The target was 5-hydroxyisourate hydrolase from Alphaproteobacteria, an enzyme of uric acid breakdown.

Target sequence: MSGRLTTHVLDTSIGFPAEGIRIALYSMENSDKNFIKELTTNSDGRTDQNLLNSEEFFFGHFELNFHVGEYLKSNINNFPNLQGLLYDVIPIKFTIFSDRNYHIPLLLSPFGYSTYLGS

The starting design was a 66-residue minibinder: DDDEIRIRVRFFEDEGAEIYIINIRVGDFRYDITIVFSGDRVFIEVIKYNFKDGRYSVEFFEFELN

The predicted pose of the binder on its target:
């Protein structure tokens, strides 16, 4: 197949890519969660490898786990009286059902997250 | 004294979406505004943070351009 899976993490509280986010990818088969790969975001908030290359690409149900807790803790001083952090791991479940490129981005702050699935 | 309004605007383009991130500091308040243009839709997130007591609010707006 020729499709690939990519991601991008932006920190909306500072207007910068979020570096150092561990992102774990799993496939979901009959309630079983099968680890595929874990990558860390670079200084551009992207991963240096694709989450799925064309050789790894297949149809199915997937989950991305964005490990944001340590990243948010390291930036907590930007919000000095904040009582605590809301997020530790952000799961995004999705389906690959056609041979095309999939891009699953994350817009992240201590107060909320969002994604836009413009495939 | 002088008004202390600090504004930072950042723009990102990602897979056809356009993202504006606007961070504003006014006195004891900080406003973080994220605007996402994707197709005909606009999503806006507004966070207001109070540095004195750590209280915040989040508002989300969505509308179509056409």
């Amino acid at each position: 197949m020729s499709g690939r899976l990519t991601t991008h993490v932006l920190d909306t509280s500072i207007g910068f890519p979020a570096e150092g986010i561990r992102i774990a990818l799993y496939s979901m088969e009959n309630s079983d969660k099968n680890f595929i790969k874990e990558l860390t975001t670079n200084s551009d908030g992207r991963t240096d490898q694709n989450l799925l290359n064309s050789e790894e690409f297949f149809f199915g149900h997937f989950e991305l786990n964005f490990h944001v807790g340590e990243y948010l803790k390291s930036n907590i001083n930007n919000f000095p009286n904040l009582q605590g952090l809301l997020y530790d791991v952000i799961p995004i479940k999705f389906t690959i059902f056609s041979d095309r490129n999939y891009h699953i981005p994350l817009l992240l702050s201590p107060f909320g997250y969002s994604t836009y699935l413009g495939s | 004294d002088d008004d202390e309004i600090r504004i930072r605007v950042r723009f990102f383009e990602d897979e056809g979406a356009e993202i504006y991130i606007i961070n504003i500091r006014v006195g004891d308040f900080r406003y973080d505004i994220t605007i996402v243009f994707s197709g005909d839709r606009v999503f806006i997130e507004v966070i207001k943070y109070n540095f004195k007591d750590g209280r915040y609010s989040v508002e989300f707006f969505e509308f179509e351009l056409n």

The site spanned the target's strands and loops from His8 to Pro17, around Phe79 to Leu82, and from His103 to the C-terminus. The binder met it with a five-stranded sheet, and each step made replacements in the working design, the best binder so far. All structures and binding outcomes here were computed, and none was measured in a laboratory.

The first step made I21F and T34H. On the binder's second and third strands, Ile21 had touched the target's Thr12 and Gly15, and Thr34 its Thr12. The result was a looser predicted binder, so the start was retained. The new rings also reached the target's Leu10 and Leu107, respectively, but may have been too bulky to sit comfortably.

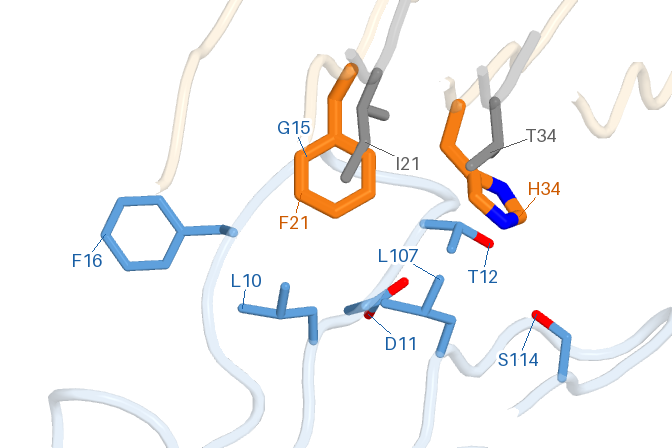
I21F and T34H near the target's Leu10, Thr12, Gly15 and Leu107, with old side chains gray, new ones orange and target residues blue. Only one of the repeated predictions is pictured each time, with dashes for its possible hydrogen bonds; the discussion ignores those that don't recur across predictions.

Next came N23F and E45M. Asn23, on the second strand, had hydrogen-bonded to the target's backbone at Thr12 and Ser13, while Glu45, on the fourth, grazed its Thr12. The predicted effect on binding was favorable, and both joined the working design. Phe23 lay across the target's Thr12 through Gly15, whereas Met45 remained marginal. Broad nonpolar coverage probably outweighed the lost hydrogen bonds, though either replacement could have contributed.

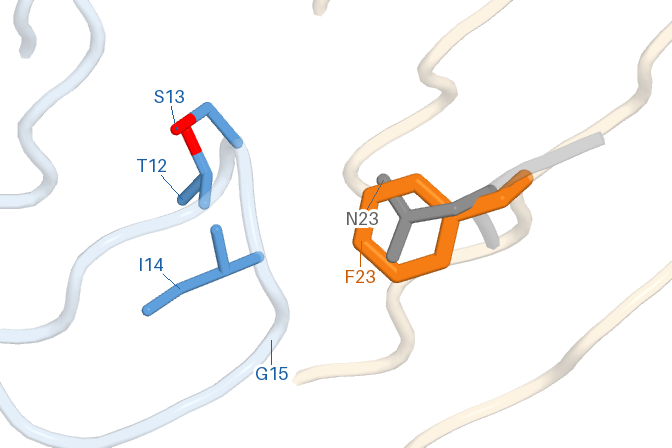
N23F beside the target's Thr12, Ser13, Ile14 and Gly15.

D53N changed a binder loop residue that only brushed the target's Asn81. Against the working design, predicted affinity stayed about level, and the replacement was not adopted. Asn53 was just as peripheral, suggesting that charge mattered little there.

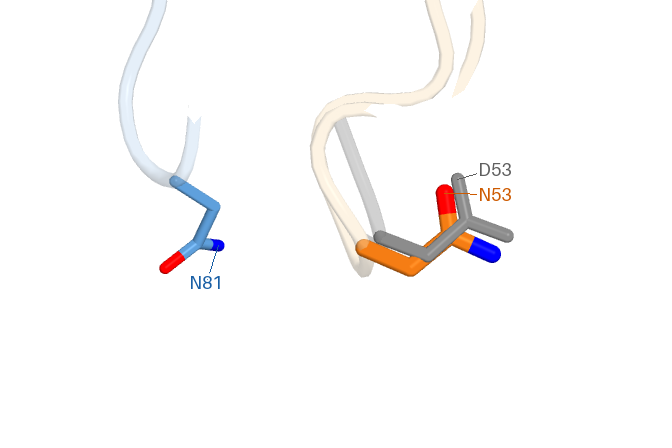
D53N near the target's Asn81.

I19M and R30Y followed. Ile19, on the second strand, had rested against the target's Leu10. Arg30, on the third, had touched its Phe79 and hydrogen-bonded to its Ser13 backbone. This variant was predicted to bind far more loosely and was dropped. Met19 added the target's Leu107 and Tyr30 kept arginine's partners, but the binder's Tyr49 exchanged backbone hydrogen bonds with the target's Phe79 and Pro80 for one with Asn81. That shift may have hurt, although the contacts did not clearly explain so large a loss.

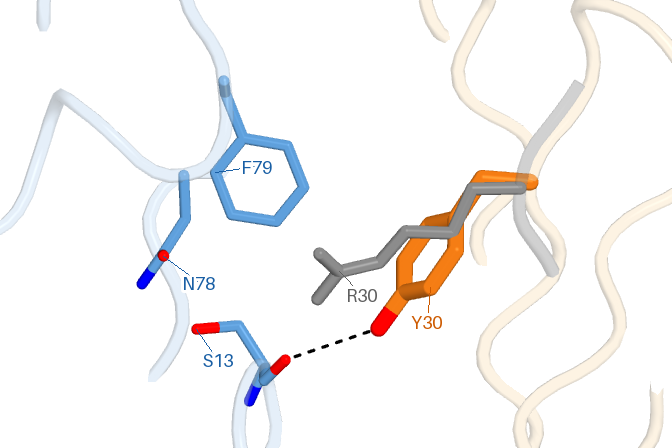
R30Y beside the target's Ser13, Asn78 and Phe79.

The next step paired F12M with A17V. The binder's Phe12, on the first strand, had contacted the target's Leu10 and Gly15, and Ala17, on the second, its Tyr116. The computed verdict was neutral, leaving the working design unchanged. Met12 added the target's Phe16 and Val17 stayed against Tyr116, while the binder's Asp14 lost its salt bridge to the target's Arg46. Gains and losses may have cancelled.

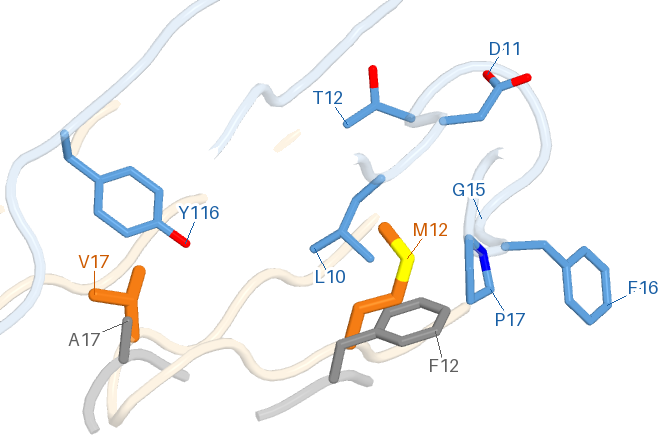
F12M and A17V with the target's Leu10, Gly15, Phe16 and Tyr116.

E15T and F23V altered a loop glutamate touching the target's His103 and the ring covering its Thr12 through Gly15. Relative to the working design, they sharply lowered predicted affinity and were discarded. Thr15 kept the target's His103 and added Ser119, but Val23 scarcely reached Ser13. The likelier cause was that valine was too short to cover the patch.

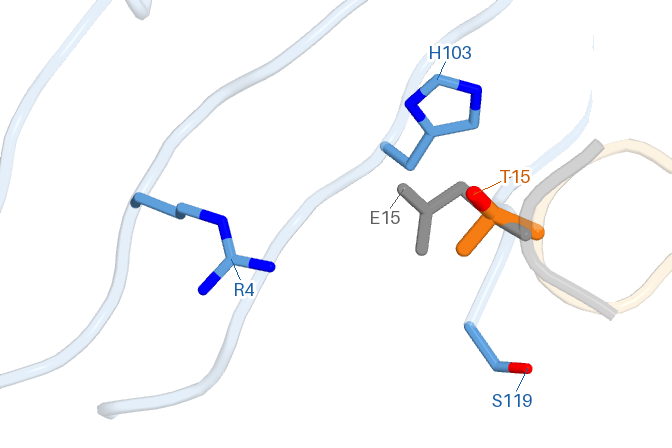
E15T with the target's Arg4, His103 and Ser119.

K52N and Y56F came next. The loop residue Lys52 had hydrogen-bonded through its backbone to the target's Asn81, and Tyr56, on the fifth strand, had lain against its Leu82 and Phe111. The variant was expected to bind about as tightly as the working design and was set aside. Asn52 preserved the bond, which needed no particular side chain, and Phe56 kept both contacts while adding the target's Leu86. The tyrosine hydroxyl seemed dispensable.

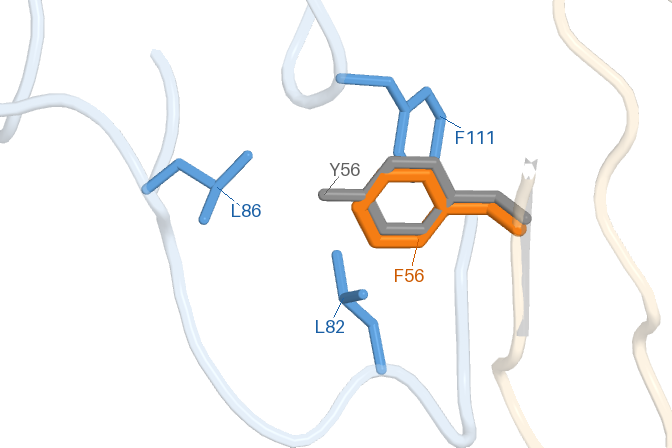
Y56F with the target's Leu82, Leu86 and Phe111.

V26F and Y56P replaced a second-strand valine with no stable target contact and that same tyrosine on the target's Leu82 and Phe111. The prediction was favorable, and both were carried forward. Phe26 stayed off the interface, Pro56 retained only the target's Phe111, and the binder's Thr34 regained its Thr12 contact. These contacts offered little explanation, though the sheet may have settled differently.

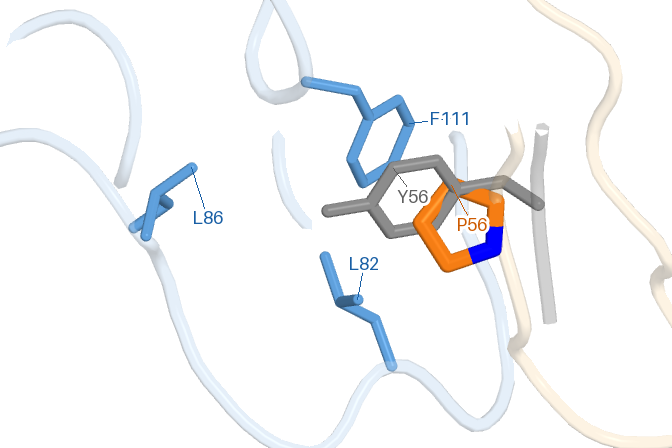
Y56P with the target's Leu82, Leu86 and Phe111.

The following step combined I5L, S38H, F43L and F60Y. The loop residue Ile5 had made no lasting target contact. On the third, fourth and fifth strands, Ser38 had skimmed the target's Tyr116 and Leu117, Phe43 had pressed on its Tyr116, and Phe60 had grazed its Tyr113. Together the replacements raised predicted affinity and entered the working design.

His38 met the target's Tyr116 and Gly118 and hydrogen-bonded to its Leu117 backbone, while Tyr60 lay against its Tyr113 and bonded to that residue's backbone. Leu43 only brushed the target's Ser114, and Leu5 stayed clear. Polar rings gripping exposed backbone plausibly helped, but no replacement could be credited alone.

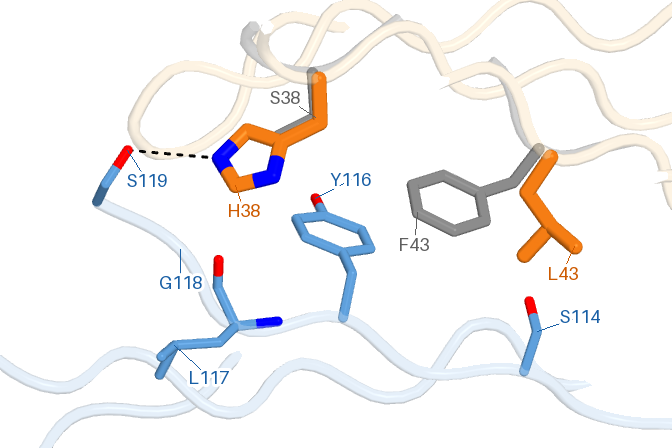
S38H and F43L beside the target's Ser114 and Tyr116 through Ser119.

R10I, I19V, I21L and F23Q were then made together. Arg10, on the first strand, had hydrogen-bonded to the target's Gly15 backbone and touched its Phe16. Ile19 had contacted the target's Leu10 and Tyr116, Ile21 its Leu10 and Thr12, and Phe23 its Thr12 through Gly15. The product was a much looser binder in the model and was rejected. Ile10 touched only the target's Gly15, Val19 barely reached its partners, and Leu21 traded Leu10 for Gly15. Gln23 hydrogen-bonded to the target's Thr12 and Ser13 backbone, apparently too little to offset the thinner packing.

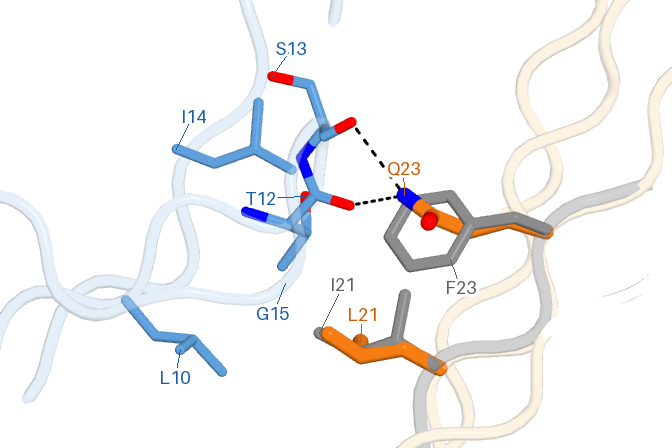
F23Q and I21L against the target's Leu10 and Thr12 through Gly15.

I19S and I21F revisited the two isoleucines on the target's Leu10, which also touched its Tyr116 and Thr12, respectively. The predicted effect was unfavorable, so both isoleucines stayed. Ser19 had no persistent contact, while Phe21 covered the target's Leu10, Thr12 and Gly15. A larger neighbor apparently could not make up for the missing hydrophobic side chain, and may itself have fitted poorly.

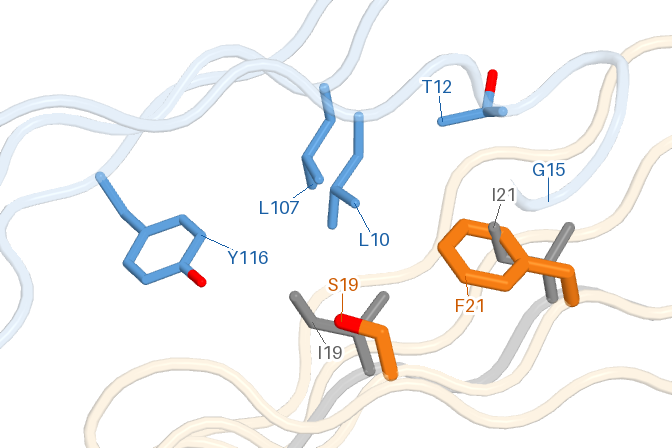
I21F and I19S near the target's Leu10, Thr12, Gly15, Leu107 and Tyr116.

R10Q and D32V changed the arginine on the target's Gly15 and Phe16 and a third-strand aspartate that skirted its Thr12 and Ser13. From the working design's baseline, predicted affinity fell steeply, and neither was kept. Val32 remained marginal, while Gln10 touched the target's Gly15 without the backbone bond or the Phe16 contact. As with isoleucine earlier, losing arginine's long, hydrogen-donating side chain was a likely cost.

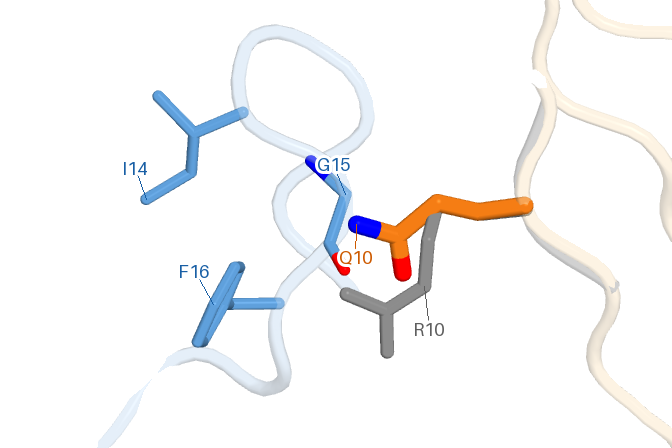
R10Q with the target's Ile14, Gly15 and Phe16.

A17S alone changed the alanine resting on the target's Tyr116. It gave a tighter predicted binder, which became the working design. Ser17 kept the contact and hydrogen-bonded to that tyrosine, as the binder's Asp14 gave up its own bond to it. A small hydroxyl probably offered a better-placed partner without crowding the ring.

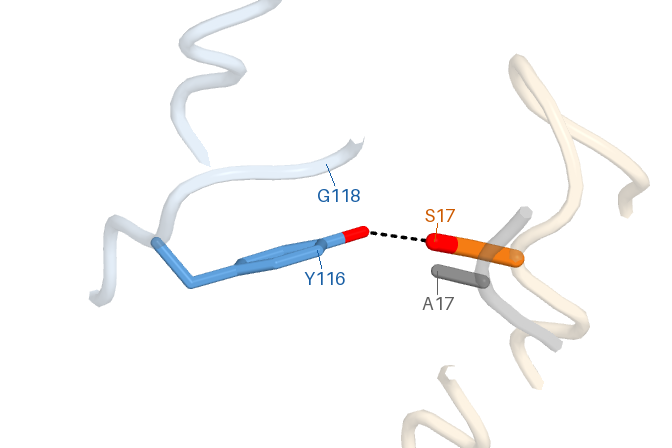
A17S with the target's Tyr116 and Gly118.

G54V replaced a fifth-strand glycine lying at the edge of the target's Pro80, Asn81 and Leu82. The computed call was strongly unfavorable, and glycine was retained. Val54 contacted the target's Asn81, but the binder's Tyr49 lost its hydrogen bond to the target's Phe79 backbone. Valine, bulkier and less flexible, may have distorted the adjoining binder loop.

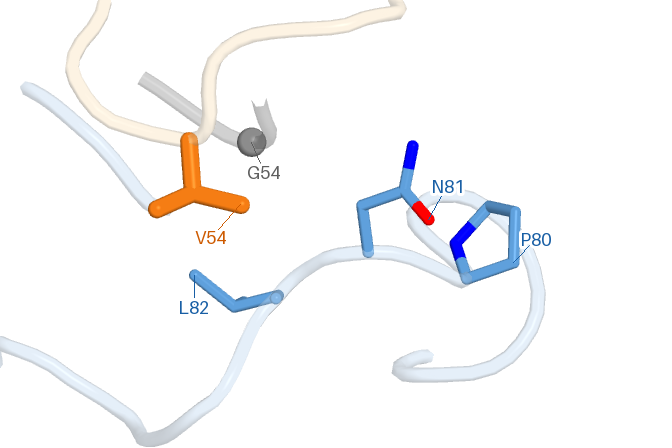
G54V beside the target's Pro80, Asn81 and Leu82.

F23N, M45E, P56Y and Y60F restored starting residues. Phe23 had covered the target's Thr12 through Gly15, Met45 had by now settled against its Thr12, Gly112 and Tyr113, Pro56 had touched its Phe111, and Tyr60 had bonded to its Tyr113 backbone. Compared with the working design, predicted affinity dropped greatly, and the reversions were abandoned. Asn23 recovered its backbone bonds but lay against only the target's Ile14, Glu45 and Phe60 made glancing contacts, and Tyr56 regained the target's Leu82. Reduced packing and the missing Tyr60 bond probably shared the blame.

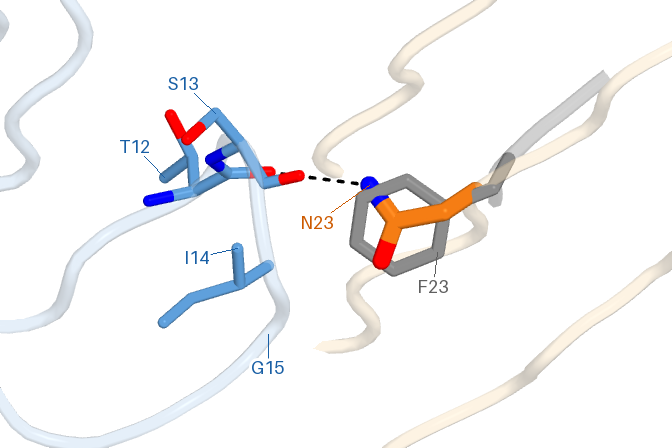
F23N beside the target's Thr12, Ser13, Ile14 and Gly15.

V36W replaced a third-strand valine that sat against the target's Tyr116. The variant was predicted to be a far looser binder and was not kept. Trp36 reached the target's Pro105, Leu107 and Ser114 through Tyr116, but the binder's Ser17 and Leu43 lost their hydrogen bond and packing, respectively, with that tyrosine. The large indole probably disrupted an already snug arrangement.

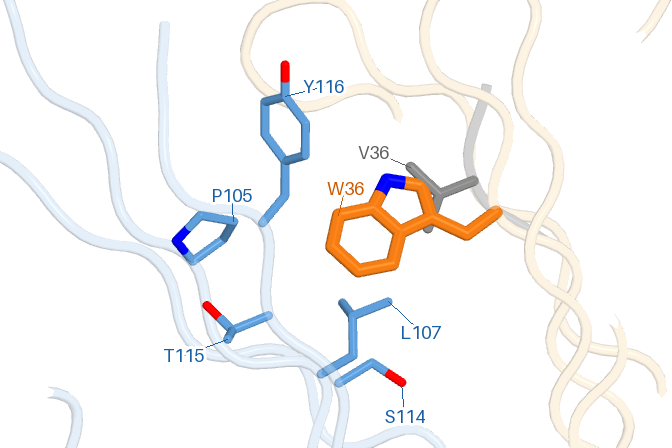
V36W among the target's Pro105, Leu107, Ser114, Thr115 and Tyr116.

The best design overall was the one completed by A17S, which also carried I5L, N23F, V26F, S38H, F43L, E45M, Y56P and F60Y. It was predicted to bind far better than the start, with a confidently modelled interface.

Final sequence: DDDELRIRVRFFEDEGSEIYIIFIRFGDFRYDITIVFHGDRVLIMVIKYNFKDGRPSVEYFEFELN

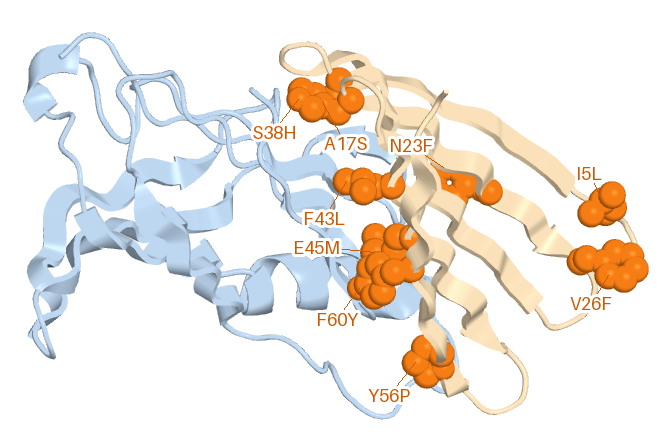
The final complex, with the target pale blue, the binder pale orange and side chains differing from the start as orange spheres.

For the target's Leu10 to Gly15 stretch, the predictions favored a broad aromatic ring at binder position 23, isoleucines at 19 and 21, and a backbone-bonding arginine at 10. Around the target's Tyr116 they favored a small hydroxyl at 17 and a compact hydrophobic residue at 36, accompanied by His38 and Leu43. The binder's Met45 and Tyr60 covered the target's Tyr113, its Arg30 and Tyr49 held the target's Phe79 region, and its Asp14 paired with the target's Arg46 and His103. Many of these preferences came from combined replacements and remained inferences.

The predictions argued against shorter or polar side chains at binder position 23, removing Arg10, and adding bulk at 36 or in place of Gly54. They favored close fit with well-placed hydrogen bonds over simply touching more of the target.